The target here is the glucose-family IIA domain of a bacterial PTS system, from Bacillaceae, part of the machinery that brings sugars into the cell while phosphorylating them. The binder is a nanobody, a single antibody domain that grips its target mainly through three loops, CDR1 to CDR3. The binding effects described here, like the structures, are computed rather than measured, and any of them could be wrong.

Target sequence: MFKLFQKKPKEERIFAPVRGQVVAIEEVPDPTFSEKMMGDGIAVKPTEGLLVAPFDGEVVQVFPTKHAIGLRGASGLELLIHIGLETVTLNGEGFETAVKAGDKVKKGDTLITFDLEWIQEKAADSITSIVVTNGEAVHLDKKTSLDAVPGETVVMTAQL

Starting nanobody: EVQLVESGGGLVEAGGSLRLSCVASGLTIRYFNMAWFRQVPGQEREFVSHISGRDGITYYADSVKGRFTISRDNAKNAMYLQMNELKPDDTAVYYCAAKPRDLGYSEDEKGYFFWGQGTQVTVSS

Co-folded model of the target and the binder:
Amino acid sequence: MFKLFQKKPKEERIFAPVRGQVVAIEEVPDPTFSEKMMGDGIAVKPTEGLLVAPFDGEVVQVFPTKHAIGLRGASGLELLIHIGLETVTLNGEGFETAVKAGDKVKKGDTLITFDLEWIQEKAADSITSIVVTNGEAVHLDKKTSLDAVPGETVVMTAQL
Amino acid sequence: EVQLVESGGGLVEAGGSLRLSCVASGLTIRYFNMAWFRQVPGQEREFVSHISGRDGITYYADSVKGRFTISRDNAKNAMYLQMNELKPDDTAVYYCAAKPRDLGYSEDEKGYFFWGQGTQVTVSS
Repeated sequence: MFKLFQKKPKEERIFAPVRGQVVAIEEVPDPTFSEKMMGDGIAVKPTEGLLVAPFDGEVVQVFPTKHAIGLRGASGLELLIHIGLETVTLNGEGFETAVKAGDKVKKGDTLITFDLEWIQEKAADSITSIVVTNGEAVHLDKKTSLDAVPGETVVMTAQL
Repeated sequence: EVQLVESGGGLVEAGGSLRLSCVASGLTIRYFNMAWFRQVPGQEREFVSHISGRDGITYYADSVKGRFTISRDNAKNAMYLQMNELKPDDTAVYYCAAKPRDLGYSEDEKGYFFWGQGTQVTVSS
């Protein structure tokens, strides 16, 4: 059986990982994200504490305090999803993970649940950033200024 | 484009001192946790030291505590490693690494997003 010239997809759709209003990454009040130091992307102002897989793929890592997760899609696209701002200071309180590094996931699978009210009270902001971290050769079509349904609303399409 | 550029490596006698520098461009180190790792050929990268971008708290591998001091200068967008009382076992390529400050402390190289090309430190006996 020959696998010569097998290619990864050249396009990947990125569905909303959280319910809420989609805004431009430039609106995140943290230069790490708003100045695209970590890459291009979008953000969501969440209205509920459920984060789901934005595509079929693999969990690359779950950060120790469970407020951020790295994912890889079928195209090789890597995303960082970062819940809130300064949420590391909560030391994992208010976050529960359903996955671990190496897990395969399907679009819509639960990744992290979080206590949105707790985060809004204790952290700097609940705004959640979704950025492409290996995007040097990636063109992103982004959709903002809309209300997203997790696992259903396309928020970005990457062209590799 | 993010770049981390190390400098200050070289050849030094045991008991001597070196000061390594890491200058960043394309990112503002105030918003990042910064770390030093080192690597001997044929071995995995070894954690050396970490400085938090949020509160400046420092961490050190046991093998370097009391001899090495990590510091940062946000105005120069630079991080430093002062290495005193150097031993032959400190011989390695030293790498600067960075991750967003809000992703927390880690001694695991997999948690860092940006790396320099390294600077060689050689300690002769």

Residues are numbered sequentially along each chain. The nanobody sits across a mixed patch of strands and loops, with CDR3 doing most of the work. Its F113 lies against the target's M38, F63, L80 and T133, while L103 rests on F63, L80 and H82. Between them in character is D102, an acid that hydrogen-bonds to the target's H82 and to the backbone of E86, T87 and V88, while its own backbone bonds to H67. At the edge, CDR1 offers Y31 to the target's P31 and F32 to M37 and M38. In CDR2, R54 forms a salt bridge with E86.

The first step makes three edits, Y31->S + I57->S + S106->Y. In the starting design Y31 packs against the target's P31, while I57 and S106 have no steady contact. In this triple variant, the interaction with the target is predicted to be greatly weakened. The model gives no trustworthy placement, so there are no new contacts to read. Losing the broad aromatic face of Y31 may contribute, but the three edits can't be separated. The starting design remains the running best.

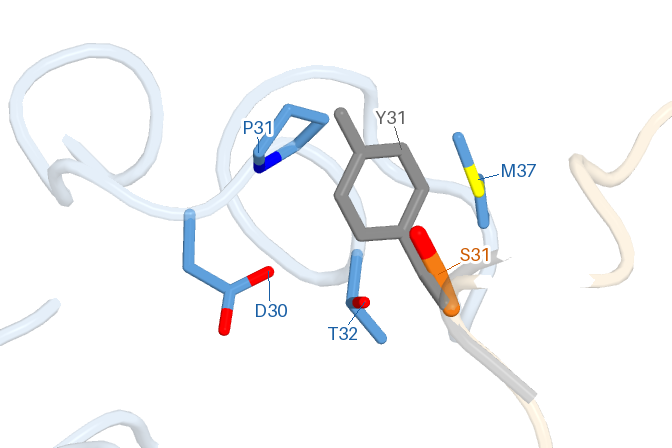
Y31->S in CDR1, with the old side chain gray, the new one orange and the target's D30, P31, T32 and M37 blue, the variant laid onto the earlier design's pose. In every panel, a dashed line is a polar contact in that particular model; only those that persist from model to model count as bonds in the text.

Next comes a single edit, D102->I, at the acid that bonds to H82 and to the backbone of E86, T87 and V88. Versus the running best, D102->I is predicted to bind far worse. Again no reliable pose emerges. Isoleucine's side chain can't form hydrogen bonds, which probably leaves the polar groups around it unsatisfied. The edit is dropped.

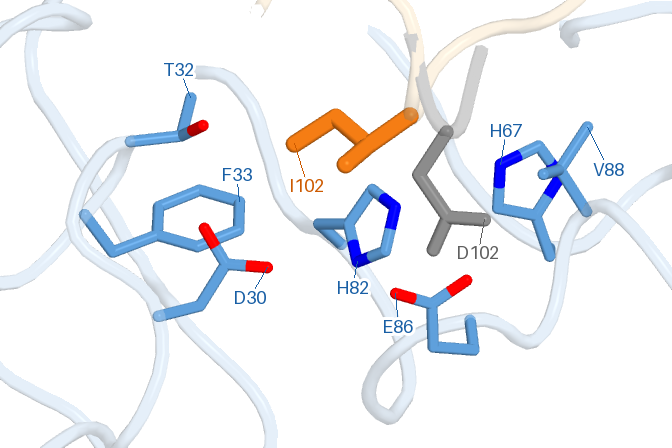
D102->I in CDR3, beside the target's D30, T32, F33, H67, H82, E86 and V88.

The third step is G111->K. This CDR3 glycine only grazes the target's Q61 and F63. If you make G111->K in this binder, predicted binding to the target goes down sharply. The modelled pose can't be trusted, so the new contacts are unknown. A likely reason is size: a long, charged side chain now needs room where there was none before. The running best is still the starting design.

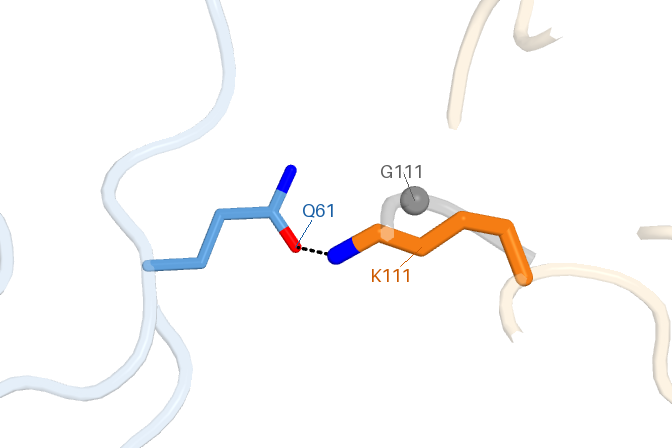
G111->K in CDR3, next to the target's Q61.

Now T28->D + R30->S + S106->Y. T28 lightly brushes the target's M37, and R30 and S106 touch nothing steadily. Given these edits, the variant is expected to surpass the running best in binding the target, by a plain margin. Y106 now hydrogen-bonds to Q61 and packs on Q61 and P64, whereas D28 still only brushes M37 and S30 stays clear. D102 loses its bond to the backbone of V88, and L103 its contact with H82. The new tyrosine contacts are the likeliest source of the gain, though the CDR1 edits could share in it. All three edits are carried forward.

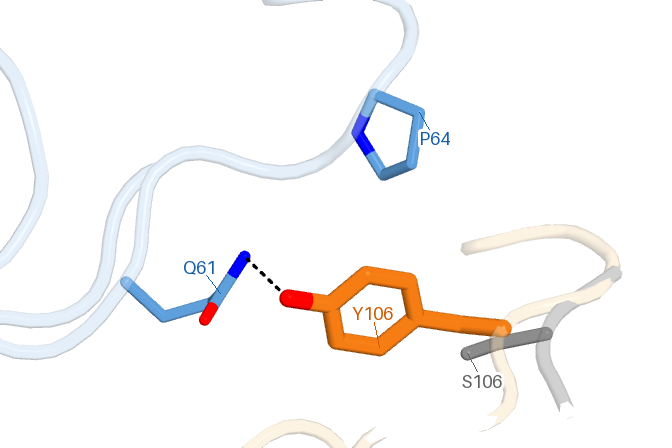
S106->Y in CDR3, with the target's Q61 and P64.

On that new background, the next step tries L103->I + G111->T. L103 packs on the target's F63, and G111 just touches the same residue. The predicted classification of this mutant is affinity-reducing, strongly so. No dependable pose comes with it. Both replacements branch close to the backbone, which may suit this tight region poorly, but the pair can't be split. Neither edit is kept.

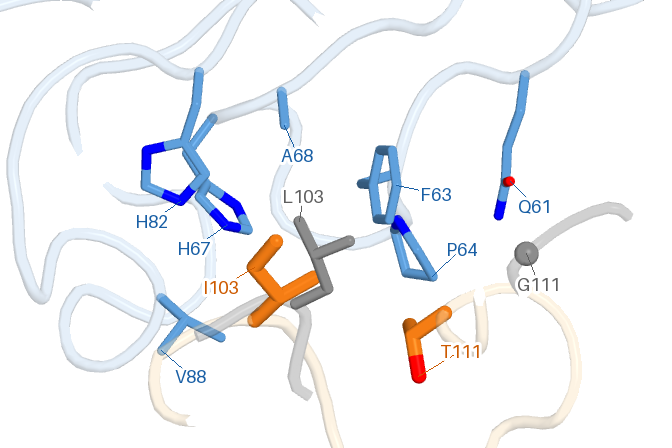
L103->I and G111->T in CDR3, around the target's Q61, F63, P64, H67, A68, H82 and V88.

Then D28->S + L103->E. D28 is the recently added acid brushing M37, and L103 is the leucine against F63. In this double variant, the interaction with the target is predicted to be severely weakened. The model can't place the binder with confidence. Putting a charge where an oily side chain meets F63 is a plausible cause, though the change at 28 came along with it. The running best stays put.

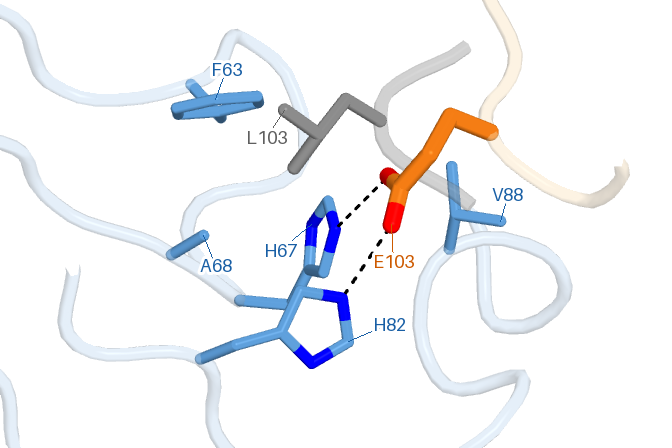
L103->E in CDR3, facing the target's F63, H67, A68, H82 and V88.

The following step is a single edit, K99->Q, at a CDR3 lysine with no steady contact. Versus the running best, K99->Q is predicted to bind better. Q99 makes only a light touch on the target's F63. Nearby, L103 gains L80, Y106 gains F63 but loses its hydrogen bond to Q61, and the backbone of K110 bonds to Q61. These are small rearrangements, and they don't clearly explain the gain. K99->Q joins the running best.

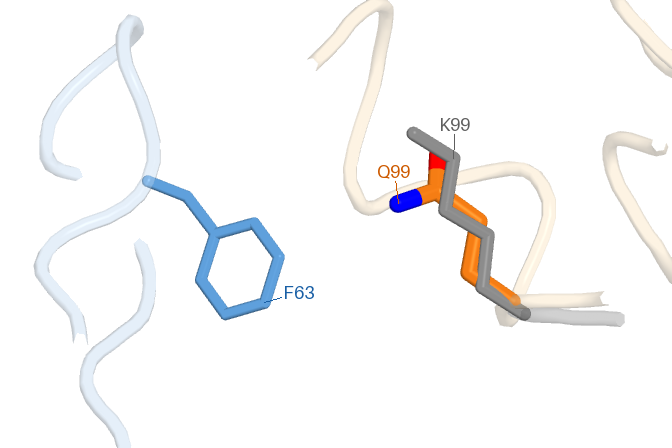
K99->Q in CDR3, near the target's F63.

Next, I57->S + Y106->N. I57 has no steady contact, while Y106 packs on the target's Q61, F63 and P64. If you make these two edits in this binder, predicted binding to the target goes up. N106 hydrogen-bonds to Q61 and keeps P64. D108 now bonds to and packs on Q61 as well, and L103 trades L80 for H82. R54 loses T89, and K110 its backbone bond to Q61. The compact, polar asparagine seems to suit Q61, though S57, still without contact, can't be ruled out as a contributor. Both edits are carried forward.

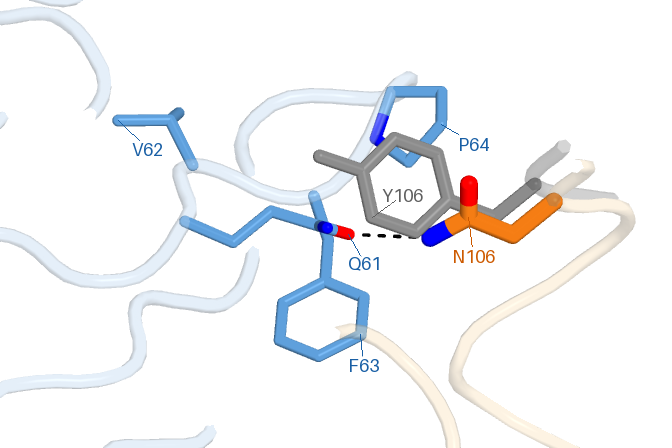
Y106->N in CDR3, with the target's Q61, V62, F63 and P64.

The next step combines F32->I + L103->S + G111->L. F32 packs on the target's M37 and M38, L103 on F63 and H82, and G111 barely reaches Q61 and F63. Given these edits, the variant is expected to fall well short of the running best in binding the target. I32 only skims the target's T32, and S103 keeps F63 but loses H82. L111 does pack on Q61 and F63, yet N106 loses its bond to Q61. Less greasy surface at 32 and 103 probably outweighs what L111 adds. All three are dropped.

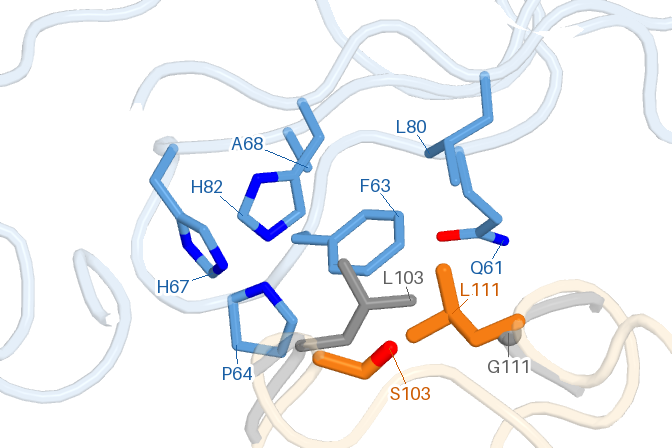
L103->S and G111->L in CDR3, around the target's Q61, F63, P64, H67, A68, L80 and H82.

Now D102->L + G104->F + F113->Y. D102 holds its hydrogen bonds to H82 and the backbone of E86 and T87, G104 grazes V88, and F113 packs on M38, F63, L80 and T133. The predicted classification is affinity-reducing, by a plain margin. L102 packs on the target's D30, T32, F33 and H82, and F104 reaches P64, T65 and V88, but the side-chain hydrogen bonds at 102 are gone. Y113 loses L80, and D108 loses Q61. The extra packing apparently doesn't repay the lost polar contacts. The running best is unchanged.

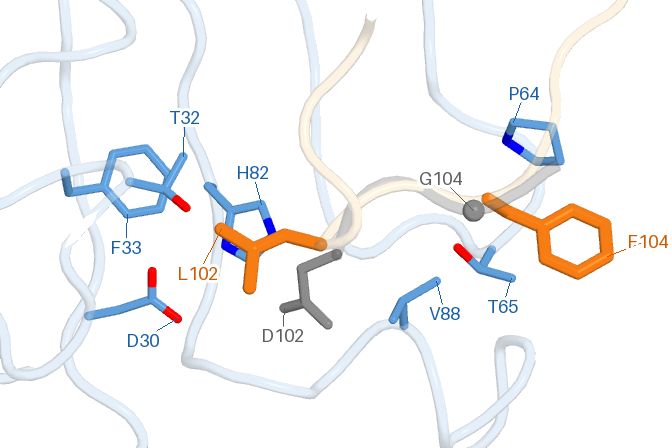
D102->L and G104->F in CDR3, beside the target's D30, T32, F33, P64, T65, H82 and V88.

A single edit follows, F113->Q, at the phenylalanine packed on M38, F63, L80 and T133. In the F113->Q variant, the interaction with the target is predicted to be greatly weakened. Q113 keeps only M38. A polar side chain is likely a poor stand-in for an aromatic ring in this largely oily spot. The phenylalanine stays.

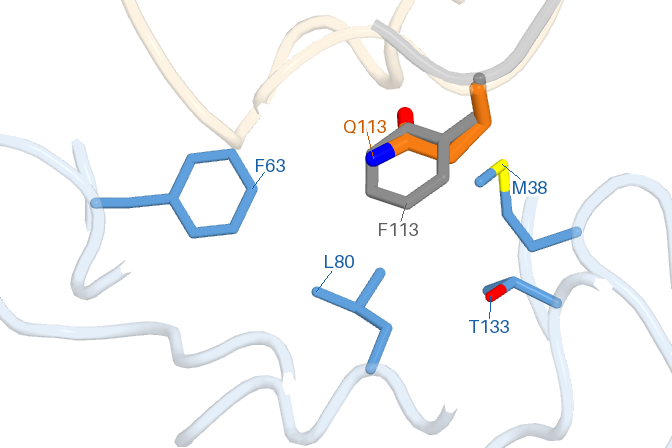
F113->Q in CDR3, among the target's M38, F63, L80 and T133.

Next, K110->L + G111->Q. K110 packs on the target's V60, and G111 lightly touches Q61 and F63. Versus the running best, this pair is predicted to bind far worse. Q111 gains a hydrogen bond to Q61 and packs on Q61 and F63, but L110 slips from V60 to a faint touch on Q61. N106 loses its bond to Q61, and D108 its packing there. The new side chain at 111 may be displacing its neighbors. Neither edit is carried forward.

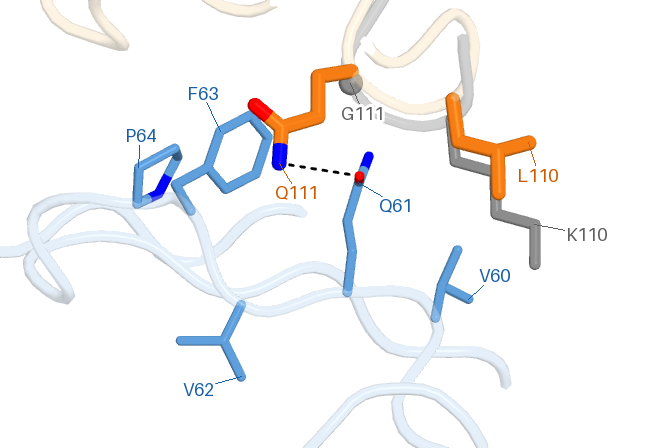
K110->L and G111->Q in CDR3, near the target's V60, Q61, V62, F63 and P64.

The next step is D102->S + F113->H, changing the hydrogen-bonding acid and the four-residue aromatic contact together. If you make these edits in this binder, predicted binding to the target goes down, plainly but not drastically. S102 still bonds to H82, but its side chain no longer bonds to the backbone of E86 and T87. H113 keeps M38 and T133 and loses F63 and L80. The smaller, uncharged serine and the more polar ring both plausibly cost something. The running best holds.

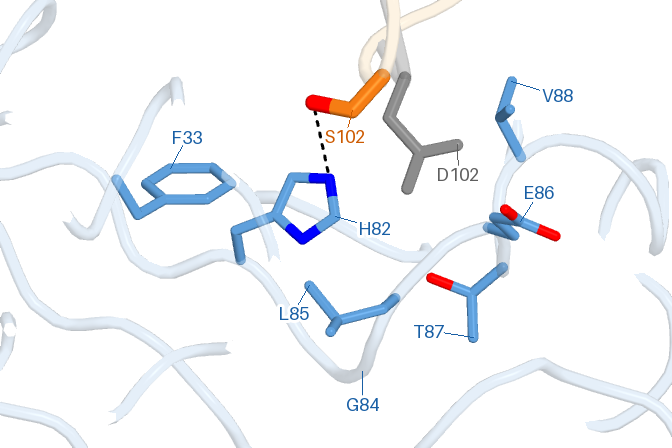
D102->S in CDR3, with the target's F33, H82, G84, L85, E86, T87 and V88.

Then D102->H + F113->R, at the same two positions. Given these edits, the variant is expected to fall far short of the running best in binding the target. H102 bonds to the target's D30 and packs on D30, T32, F33 and H82, and R113 bonds to the backbone of M38 and T133. R54 even regains its salt bridge with E86. Still, the bonds to the backbone of E86 and T87 vanish, as does the packing on F63 and L80. New polar contacts seem not to make up for those losses. Both edits are set aside.

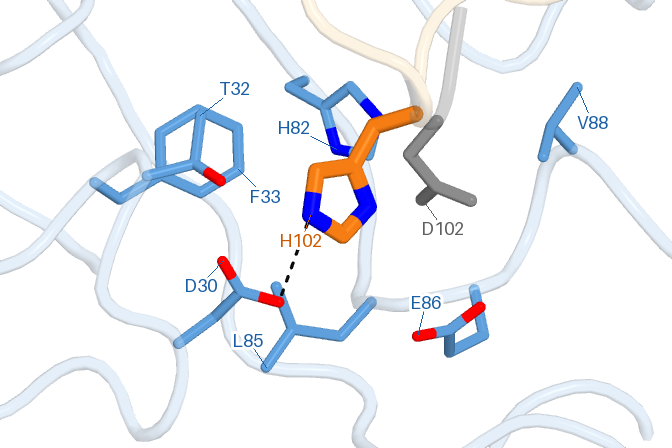
D102->H in CDR3, beside the target's D30, T32, F33, H82, L85, E86 and V88.

Last comes N106->S + F113->V. N106 bonds to Q61 and packs on P64, and F113 makes its usual four contacts. The predicted classification is affinity-reducing, again by a large margin. S106 barely meets Q61, and V113 retains only M38. Valine is oily but much smaller than phenylalanine, which probably leaves the area underfilled. The running best does not change.

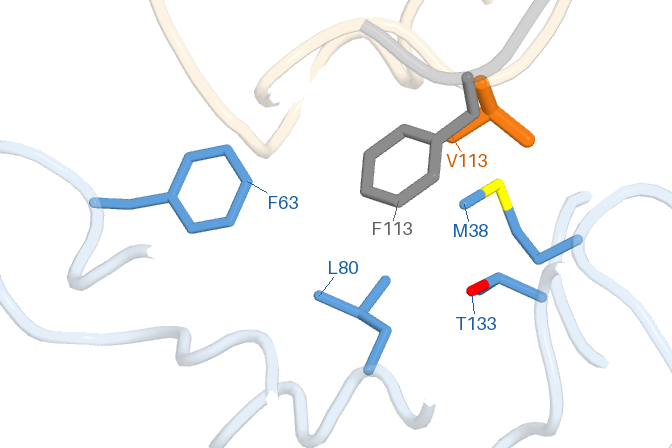
F113->V in CDR3, among the target's M38, F63, L80 and T133.

The overall best is therefore the design reached with I57->S + Y106->N. It differs from the start by T28->D, R30->S, I57->S, K99->Q and S106->N, and is predicted to bind far better than the start.

Final nanobody: EVQLVESGGGLVEAGGSLRLSCVASGLDISYFNMAWFRQVPGQEREFVSHISGRDGSTYYADSVKGRFTISRDNAKNAMYLQMNELKPDDTAVYYCAAQPRDLGYNEDEKGYFFWGQGTQVTVSS

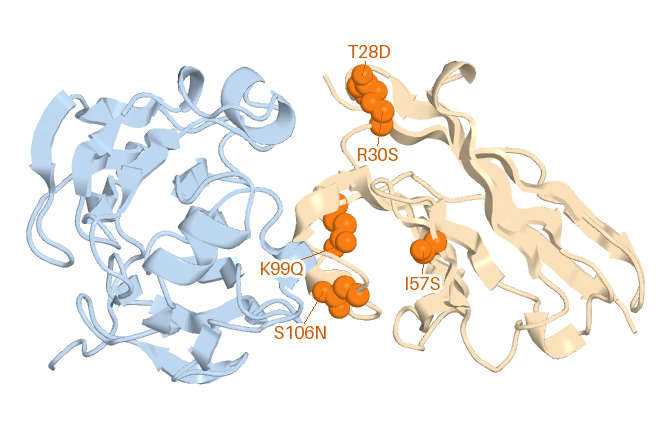
The whole final complex, with the target pale blue, the binder pale orange and the side chains that differ from the start shown as orange spheres.

What does this target want from a binder? The predictions favor an aspartate at 102, bonding to H82 and the backbone of E86 and T87. Isoleucine fails there alone, and leucine, serine and histidine fail in combinations. They also favor a large, oily aromatic at 113, to cover M38, F63, L80 and T133. Glutamine alone is costly, and tyrosine, histidine, arginine and valine all appear in weaker variants, though always with other edits.

Leucine at 103 looks right against F63 and H82, and Y31 and F32 look worth keeping by P31, M37 and M38, but none of these was tested by itself. At 106, a polar side chain that reaches Q61 and P64 seems to help, with asparagine in the best design. Glycine is the safest choice at 111: lysine alone is harmful there, and threonine, leucine and glutamine each sit in a losing combination. Above all, avoid trading the polar contacts at 102 or the aromatic packing at 113 for new contacts elsewhere. In these predictions, added contacts alone don't make a better binder.